# A nanobody against a Lactiplantibacillus EIIA domain

The surface covered by this nanobody is a patch of β-strands and adjoining loops on a PTS EIIA type-1 domain-containing protein from Lactiplantibacillus. It mixes threonines and methionines with charged side chains and exposed backbone. None of the binders described here has been made or assayed, and all structures and binding effects are predictions.

Target sequence: MTQTMTKLTIVAPIAGLVQPTTSGVAGFTISPAEGNAVAPVTGTVTEVDAEALRIVIMTREGVQVTVALSQSQLQLGCQPCEALVRVGNYVKAGQVLVAIDLMTLQQLKKPIQVLTTIASMPDNLEMIKTNQDVKVDTPIARLY

Starting nanobody: EVQLVESGGGLVQAGGSLRLSCVASGITISGLTLAWYRQPPGNERDWVATINRYITVYADSVKGRFTVSRDNAKNTLYLQMNSLEPEDTATYYCWDFRRRIWGQGTLVTVSS

Co-folded model of the target and the binder:
């Protein structure tokens, strides 16, 4: 068996239940259990949409990783989330990107998913964990 | 039909400069996320740089020597390569992240 070299490890941006994405999109979703959304990879923030709660990080390997919530602040109606980073910021995996008031979202019955998607040239994505509860910063997937 | 066409490659001495062009047709490049990749002879394609509407990011190996720009009026993406090294020898490709398409590539050969 050839030992594959890991190009990039993608960690859970939030604690919760990890599930696959819809077909055709490389990545995973998490139904949050607690905490804030953190960077799933180390890199430079290349896009922040504070209304849509969508943040893009470009890694030093040229991989584009997007963290997005399933609903915008307009759809949520009460600004329960705050983007804490700007374009050009360098972030480390585990660094907070979005403060999330999960208690308020639960009380308002406005559940969210945290979507992590990976875009690069064709690389091999391997899921390490799926269909299970994870803690924040847990390895979920790797590119090789 | 969407097409990306790279040009500007050639033979250059170490320490020299080249500017590559990627002309797009069938799409407007303004605001798109586009990248330069390169494929050294006998190797896999390596990421060089990515530009979106907000920022340009570079691979460590080219940072400070290469600059990406775009000319929206000419619908063209550029790669300015300075202080070229033999290790920069490769076929250079532009890449559209959304449509996942490459151009045909342009060969850059850097001699010592």
């Amino acid at each position: 068996m050839t030992q594959t070299m890991t190009k990039l490890t993608i960690v859970a941006p939030i604690a919760g239940l990890v599930q696959p994405t819809t077909s055709g999109v490389a990545g995973f979703t998490i139904s949050p259990a607690e905490g804030n959304a953190v960077a799933p990879v180390t890199g430079t923030v290349t896009e922040v949409d504070a209304e849509a709660l969508r943040i893009v990080i470009m890694t030093r390997e040229g991989v584009q990783v997007t963290v997005a919530l399933s609903q915008s602040q307009l759809q949520l109606g009460c600004q329960p989330c705050e983007a804490l980073v700007r374009v050009g910021n360098y972030v480390k995996a585990g660094q907070v990107l979005v403060a999330i008031d999960l208690m308020t979202l639960q009380q308002l019955k406005k559940p969210i998913q945290v979507l992590t998607t990976i875009a690069s040239m064709p690389d091999n994505l391997e899921m390490i964990k799926t269909n299970q509860d994870v803690k924040v910063d847990t390895p979920i997937a790797r590119l090789y | 039909e969407v097409q990306l066409v790279e040009s500007g490659g050639g033979l250059v001495q170490a320490g020299g400069s080249l500017r590559l062009s990627c002309v797009a047709s069938g799409i407007t490049i303004s605001g798109l996320t586009l990248a330069w990749y390169r494929q050294p002879p006998g190797n896999e394609r390596d990421w060089v740089a990515t530009i979106n509407r907000y920022i340009t990011v570079y691979a460590d190996s080219v940072k400070g020597r290469f600059t990406v720009s775009r000319d929206n009026a000419k619908n063209t993406l550029y790669l300015q390569m300075n202080s070229l090294e033999p290790e920069d020898t490769a076929t250079y490709y532009c890449w559209d992240f959304r449509r996942r398409i490459w151009g045909q590539g342009t060969l850059v050969t850097v001699s010592s």

Residues are numbered sequentially along each chain, not by an antibody scheme. Initially, the binder's CDR2 lies over target T44, T46, E47, M58 and V87, and its CDR3 reaches target A119, S120 and M121. Framework residues Y37, R45 and W102 also surround that methionine, while framework W47 rests against target M58 and R60 to G62. Each variant is made from, and compared with, the best design so far, called the parent.

## 1. R100I

Next to the parent, the R100I variant is predicted to bind the target far worse. In CDR3, R100 donates a hydrogen bond to the backbone of target S120, which isoleucine's side chain cannot do. That loss may contribute, although the variant has no reliable pose to examine.

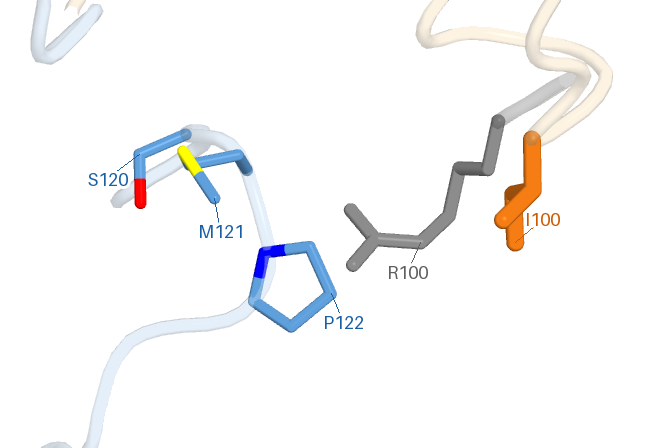
R100I laid onto the parent's pose near target S120, M121 and P122, with the old side chain gray, the new one orange and target residues blue. In every panel, a dashed line is a polar contact in that particular model; a bond that most other predictions lack is treated as absent in the text.

## 2. N52D and F97L

The variant with N52D and F97L looks like a better binder than the parent in the model. In CDR2, N52 hydrogen-bonds to the backbone of target T46, whereas D52 bonds to both T46 and Q64 and packs against T46 and M58. A carboxylate plausibly suits these hydrogen-bond donors. In CDR3, L97 keeps phenylalanine's contact with target A119.

The pose also shifts. Binder T33 now packs against and hydrogen-bonds to target Q64, and Y37 bonds to the backbone of target M121, while binder W47, Y54 and I55 lose contact with target R60, E47 and V87, respectively. Neither change can be credited alone, and both are carried forward.

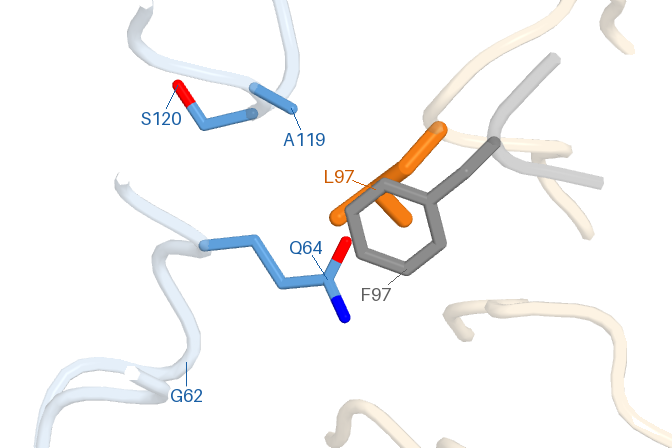
F97L beside target G62, Q64, A119 and S120.

## 3. R53A

With R53A, the binder likely ranks far below the parent. This CDR2 arginine has no steady target contact, so the contacts do not explain why a convincing pose disappears. Its positive charge may help at a distance, near target E47.

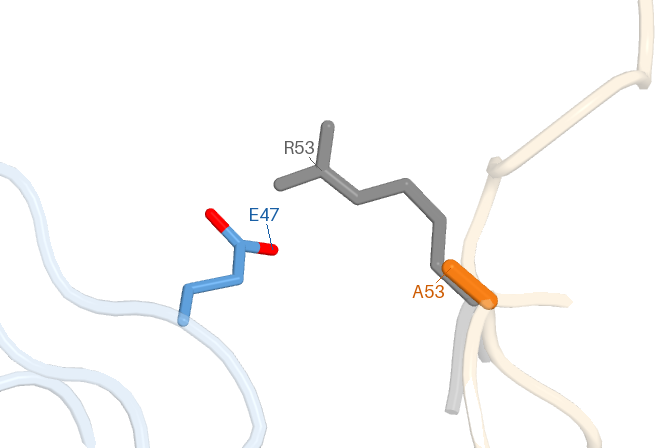
R53A laid onto the parent's pose near target E47.

## 4. I55P

Incorporating I55P is expected to reduce affinity sharply. In CDR2, I55 lies across target T44, T46 and M58, a surface of methyl groups and a thioether that suits an aliphatic side chain. Proline has less reach and constrains the backbone, either of which could explain why the variant finds no dependable pose.

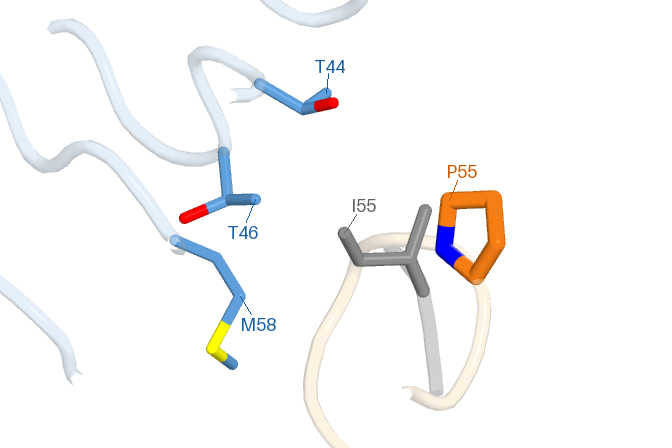
I55P laid onto the parent's pose at target T44, T46 and M58.

## 5. Y58A and L97F

Relative to the parent, the variant with Y58A and L97F is predicted to bind far worse. Y58 in CDR2 only grazes target R60, and L97 sits against target A119. The variant cannot be placed with confidence. The starting design accommodated F97, which casts some suspicion on Y58A, but its pose was different.

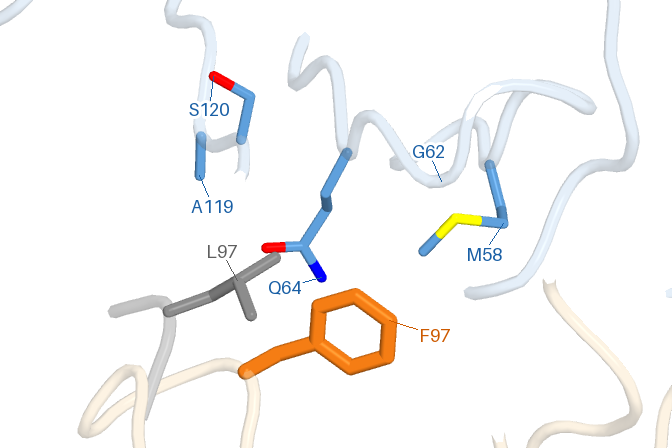
L97F among target M58, G62, Q64, A119 and S120.

## 6. Y54R and R98D

Next to the parent, the variant with Y54R and R98D binds far worse in the prediction. The ring of Y54 in CDR2 covers target T46 and V87. In CDR3, R98 forms a salt bridge with target E47 and a hydrogen bond with Q64, despite lying near the target's own R54. Charging the ring's position and turning the arginine acidic could each be costly, and no reliable pose remains to distinguish them.

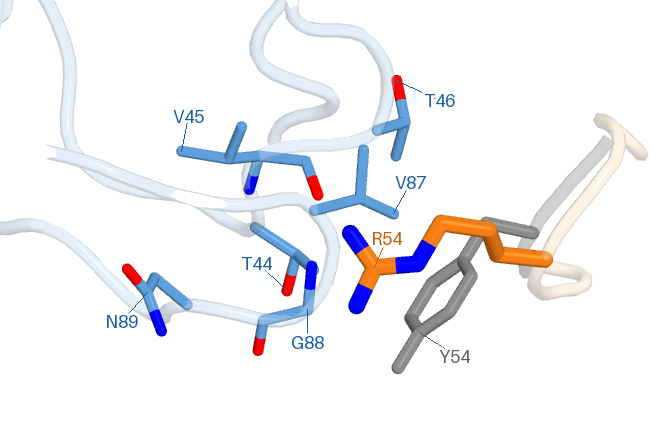
Y54R laid onto the parent's pose near target T44, T46, V87 and G88.

## 7. Y58Q and L97E

The variant with Y58Q and L97E looks like a far worse binder than the parent in the model. Its placement is uncertain. Glutamate would bring a charge to leucine's nonpolar contact with target A119, but binder Y58, at the fringe near target R60, is again replaced as well.

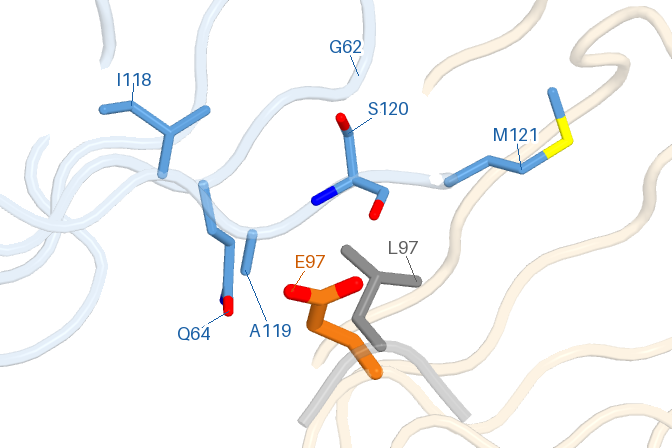
L97E laid onto the parent's pose near target Q64, A119 and S120.

## 8. W95L and R100M

With W95L and R100M, the binder likely ranks far below the parent. In CDR3, W95 packs against target M121 and P122, while R100 has no steady contact in this parent. No convincing complex emerges. Leucine may be too small to replace the indole, although arginine's removal has already proved costly alone in the starting design.

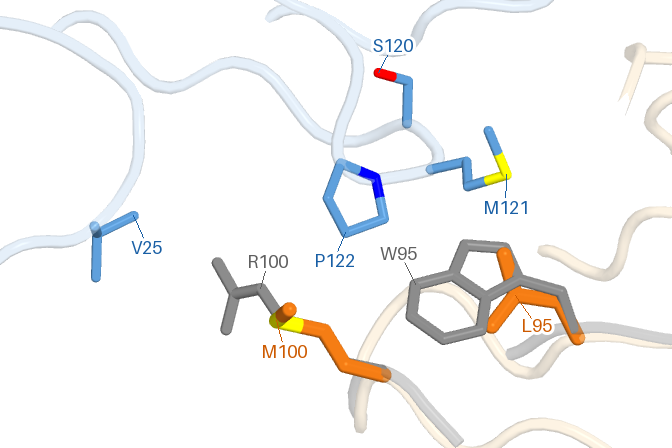
W95L and R100M laid onto the parent's pose near target V25, S120, M121 and P122.

## 9. R53M and R98L

Incorporating R53M and R98L is expected to reduce affinity greatly. Binder R53 has no persistent contact, but leucine cannot reproduce the bonds from R98 to target E47 and Q64. Removing both positive charges near that glutamate may explain the lack of a settled pose.

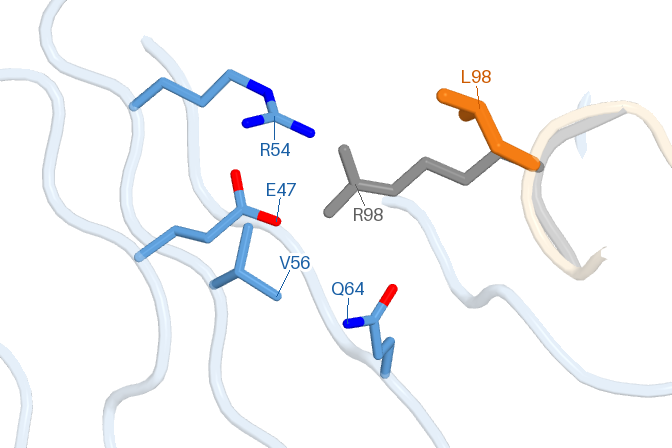
R98L laid onto the parent's pose near target E47, R54, V56 and Q64.

## 10. I55V and R98T

Relative to the parent, the variant with I55V and R98T is predicted to bind worse. Here the pose survives. The shorter V55 still touches target T44 and M58 but no longer T46, and T98 keeps none of arginine's contacts, including the salt bridge with target E47. Either loss could account for the decline.

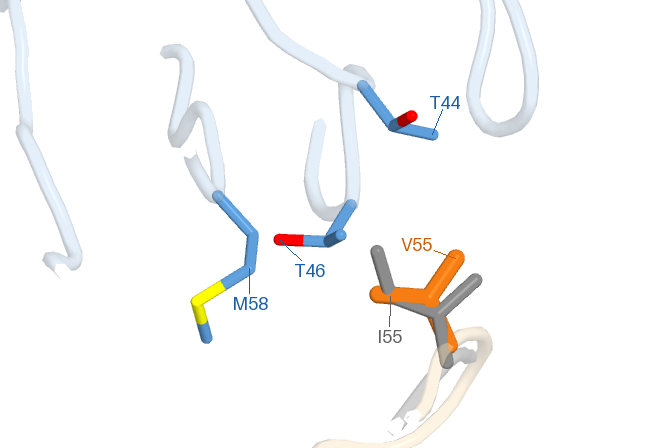
I55V against target T44, T46 and M58.

## 11. R53W and W95G

Next to the parent, the variant with R53W and W95G is predicted to bind far worse. Glycine removes the ring that meets target M121 and P122, and tryptophan removes the charge of binder R53, which has no steady contact. The variant lacks a credible pose, and the effects cannot be separated.

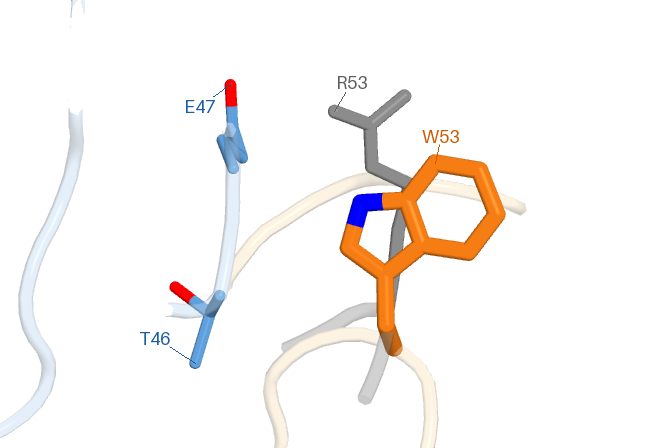
R53W laid onto the parent's pose near target T46 and E47.

## 12. T33S

The T33S variant looks like a better binder than the parent in the model. In CDR1, serine keeps threonine's hydrogen bond to target Q64 but gives up the packing against it, and binder R98 loses its own bond to Q64. These losses do not explain a gain, though dropping the methyl group may ease crowding. T33S is carried forward with N52D and F97L.

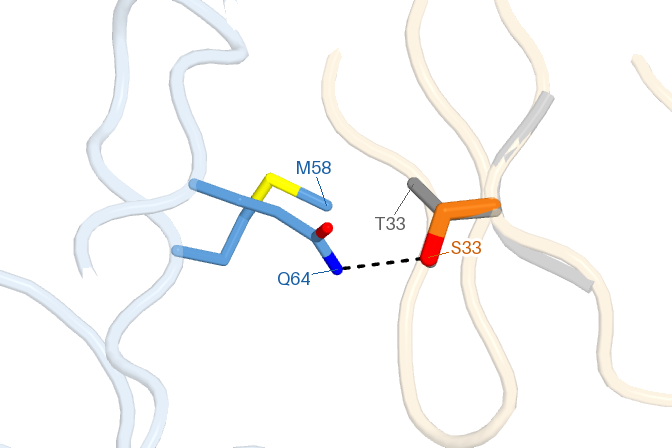
T33S beside target M58 and Q64.

## 13. I55L

With I55L, the binder likely ranks alongside the parent. Leucine preserves the packing against target T44, T46 and M58, suggesting that size and nonpolar character matter more here than the position of the branch. The parent keeps I55.

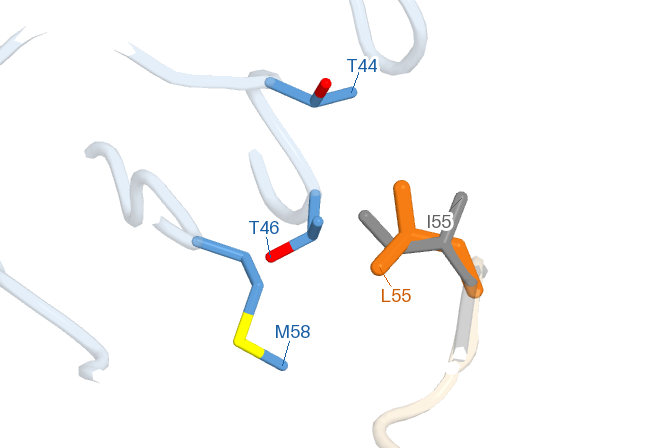
I55L against target T44, T46 and M58.

## 14. Y58N and L97G

Incorporating Y58N and L97G is expected to reduce affinity substantially. L97 now packs against target Q64 and A119, whereas glycine only brushes A119, and N58 loses tyrosine's slight contact with target R60. Binder V57 gains contact with target G62, but Y37 no longer packs against target M121. Emptying position 97 is a plausible cause, though not an isolated one.

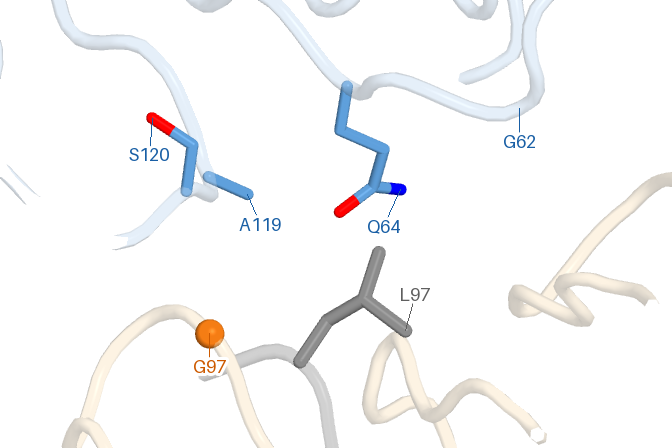
L97G beside target G62, Q64, A119 and S120.

## 15. Y54R and R98E

Relative to the parent, the variant with Y54R and R98E is predicted to bind far worse. Binder Y54 now spans target T44, T46, V87 and G88, while R98 has no steady contact. This points toward the lost ring, but with no reliable pose, an effect of reversing the charge cannot be excluded.

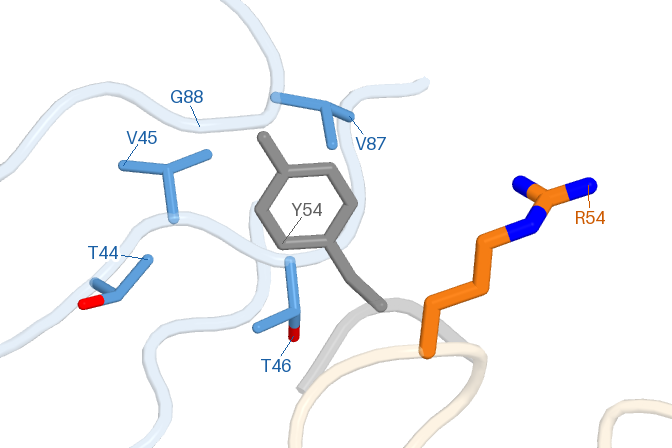
Y54R laid onto the parent's pose near target T44, T46, V87 and G88.

## 16. Y54S and R100K

Next to the parent, the variant with Y54S and R100K binds far worse in the prediction. It too has no convincing pose. Serine is too small to cover tyrosine's patch around target V87. Binder R100 now forms a salt bridge with target D123, and lysine keeps the charge but not the guanidinium's geometry, so both changes may contribute.

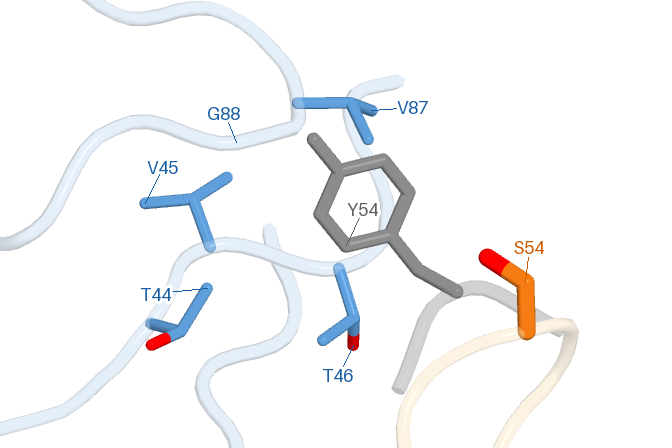
Y54S laid onto the parent's pose near target T44, T46, V87 and G88.

## 17. T50Y and V57Y

The variant with T50Y and V57Y looks like a far worse binder than the parent in the model. Both CDR2 residues rest against target M58, and T50 also touches target G62 and hydrogen-bonds to its backbone. Tyrosines may be too bulky for this close approach, consistent with the absence of a dependable pose.

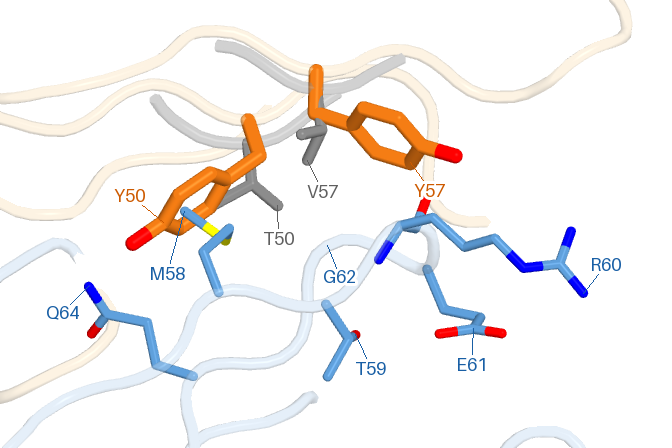
T50Y and V57Y laid onto the parent's pose near target M58, R60, E61, G62 and Q64.

## The final design and what the target favors

The best design carries T33S, N52D and F97L. It is predicted to bind far better than the starting nanobody, with a confidently modelled interface.

Final sequence: EVQLVESGGGLVQAGGSLRLSCVASGITISGLSLAWYRQPPGNERDWVATIDRYITVYADSVKGRFTVSRDNAKNTLYLQMNSLEPEDTATYYCWDLRRRIWGQGTLVTVSS

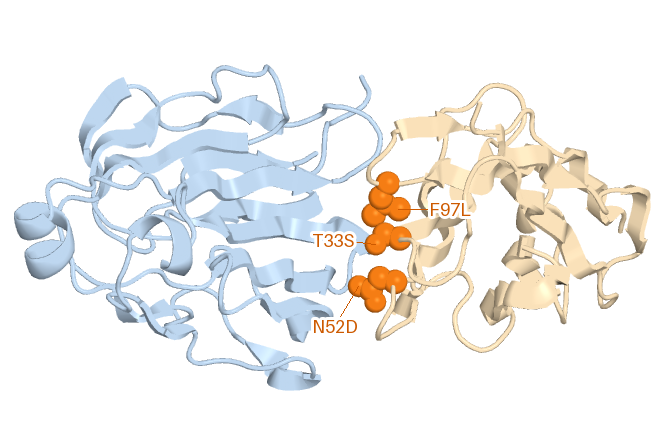
The whole final complex, with the target pale blue, the binder pale orange and side chains that differ from the start as orange spheres.

The predictions favor small polar partners for target Q64 and T46: binder S33 for the first and D52 for both. Around target M58, they favor compact residues at binder positions 50 and 57 and isoleucine or leucine at 55, with the ring of Y54 covering the adjacent patch at target V87. Binder L97 supplies aliphatic packing against target Q64 and A119, while Y37, R45, W95 and W102 enclose target M121. Binder arginines 53 and 100 end up in salt bridges with target E47 and D123, and replacing either alone was heavily penalized in earlier parents.

The predictions argue against losing those arginines or placing proline at binder position 55. More tentatively, because the changes came in pairs, they disfavor added bulk at 50 and 57, glycine or a charge at 97, and replacement of Y54, Y58, W95 or R98, even where a residue makes little direct contact.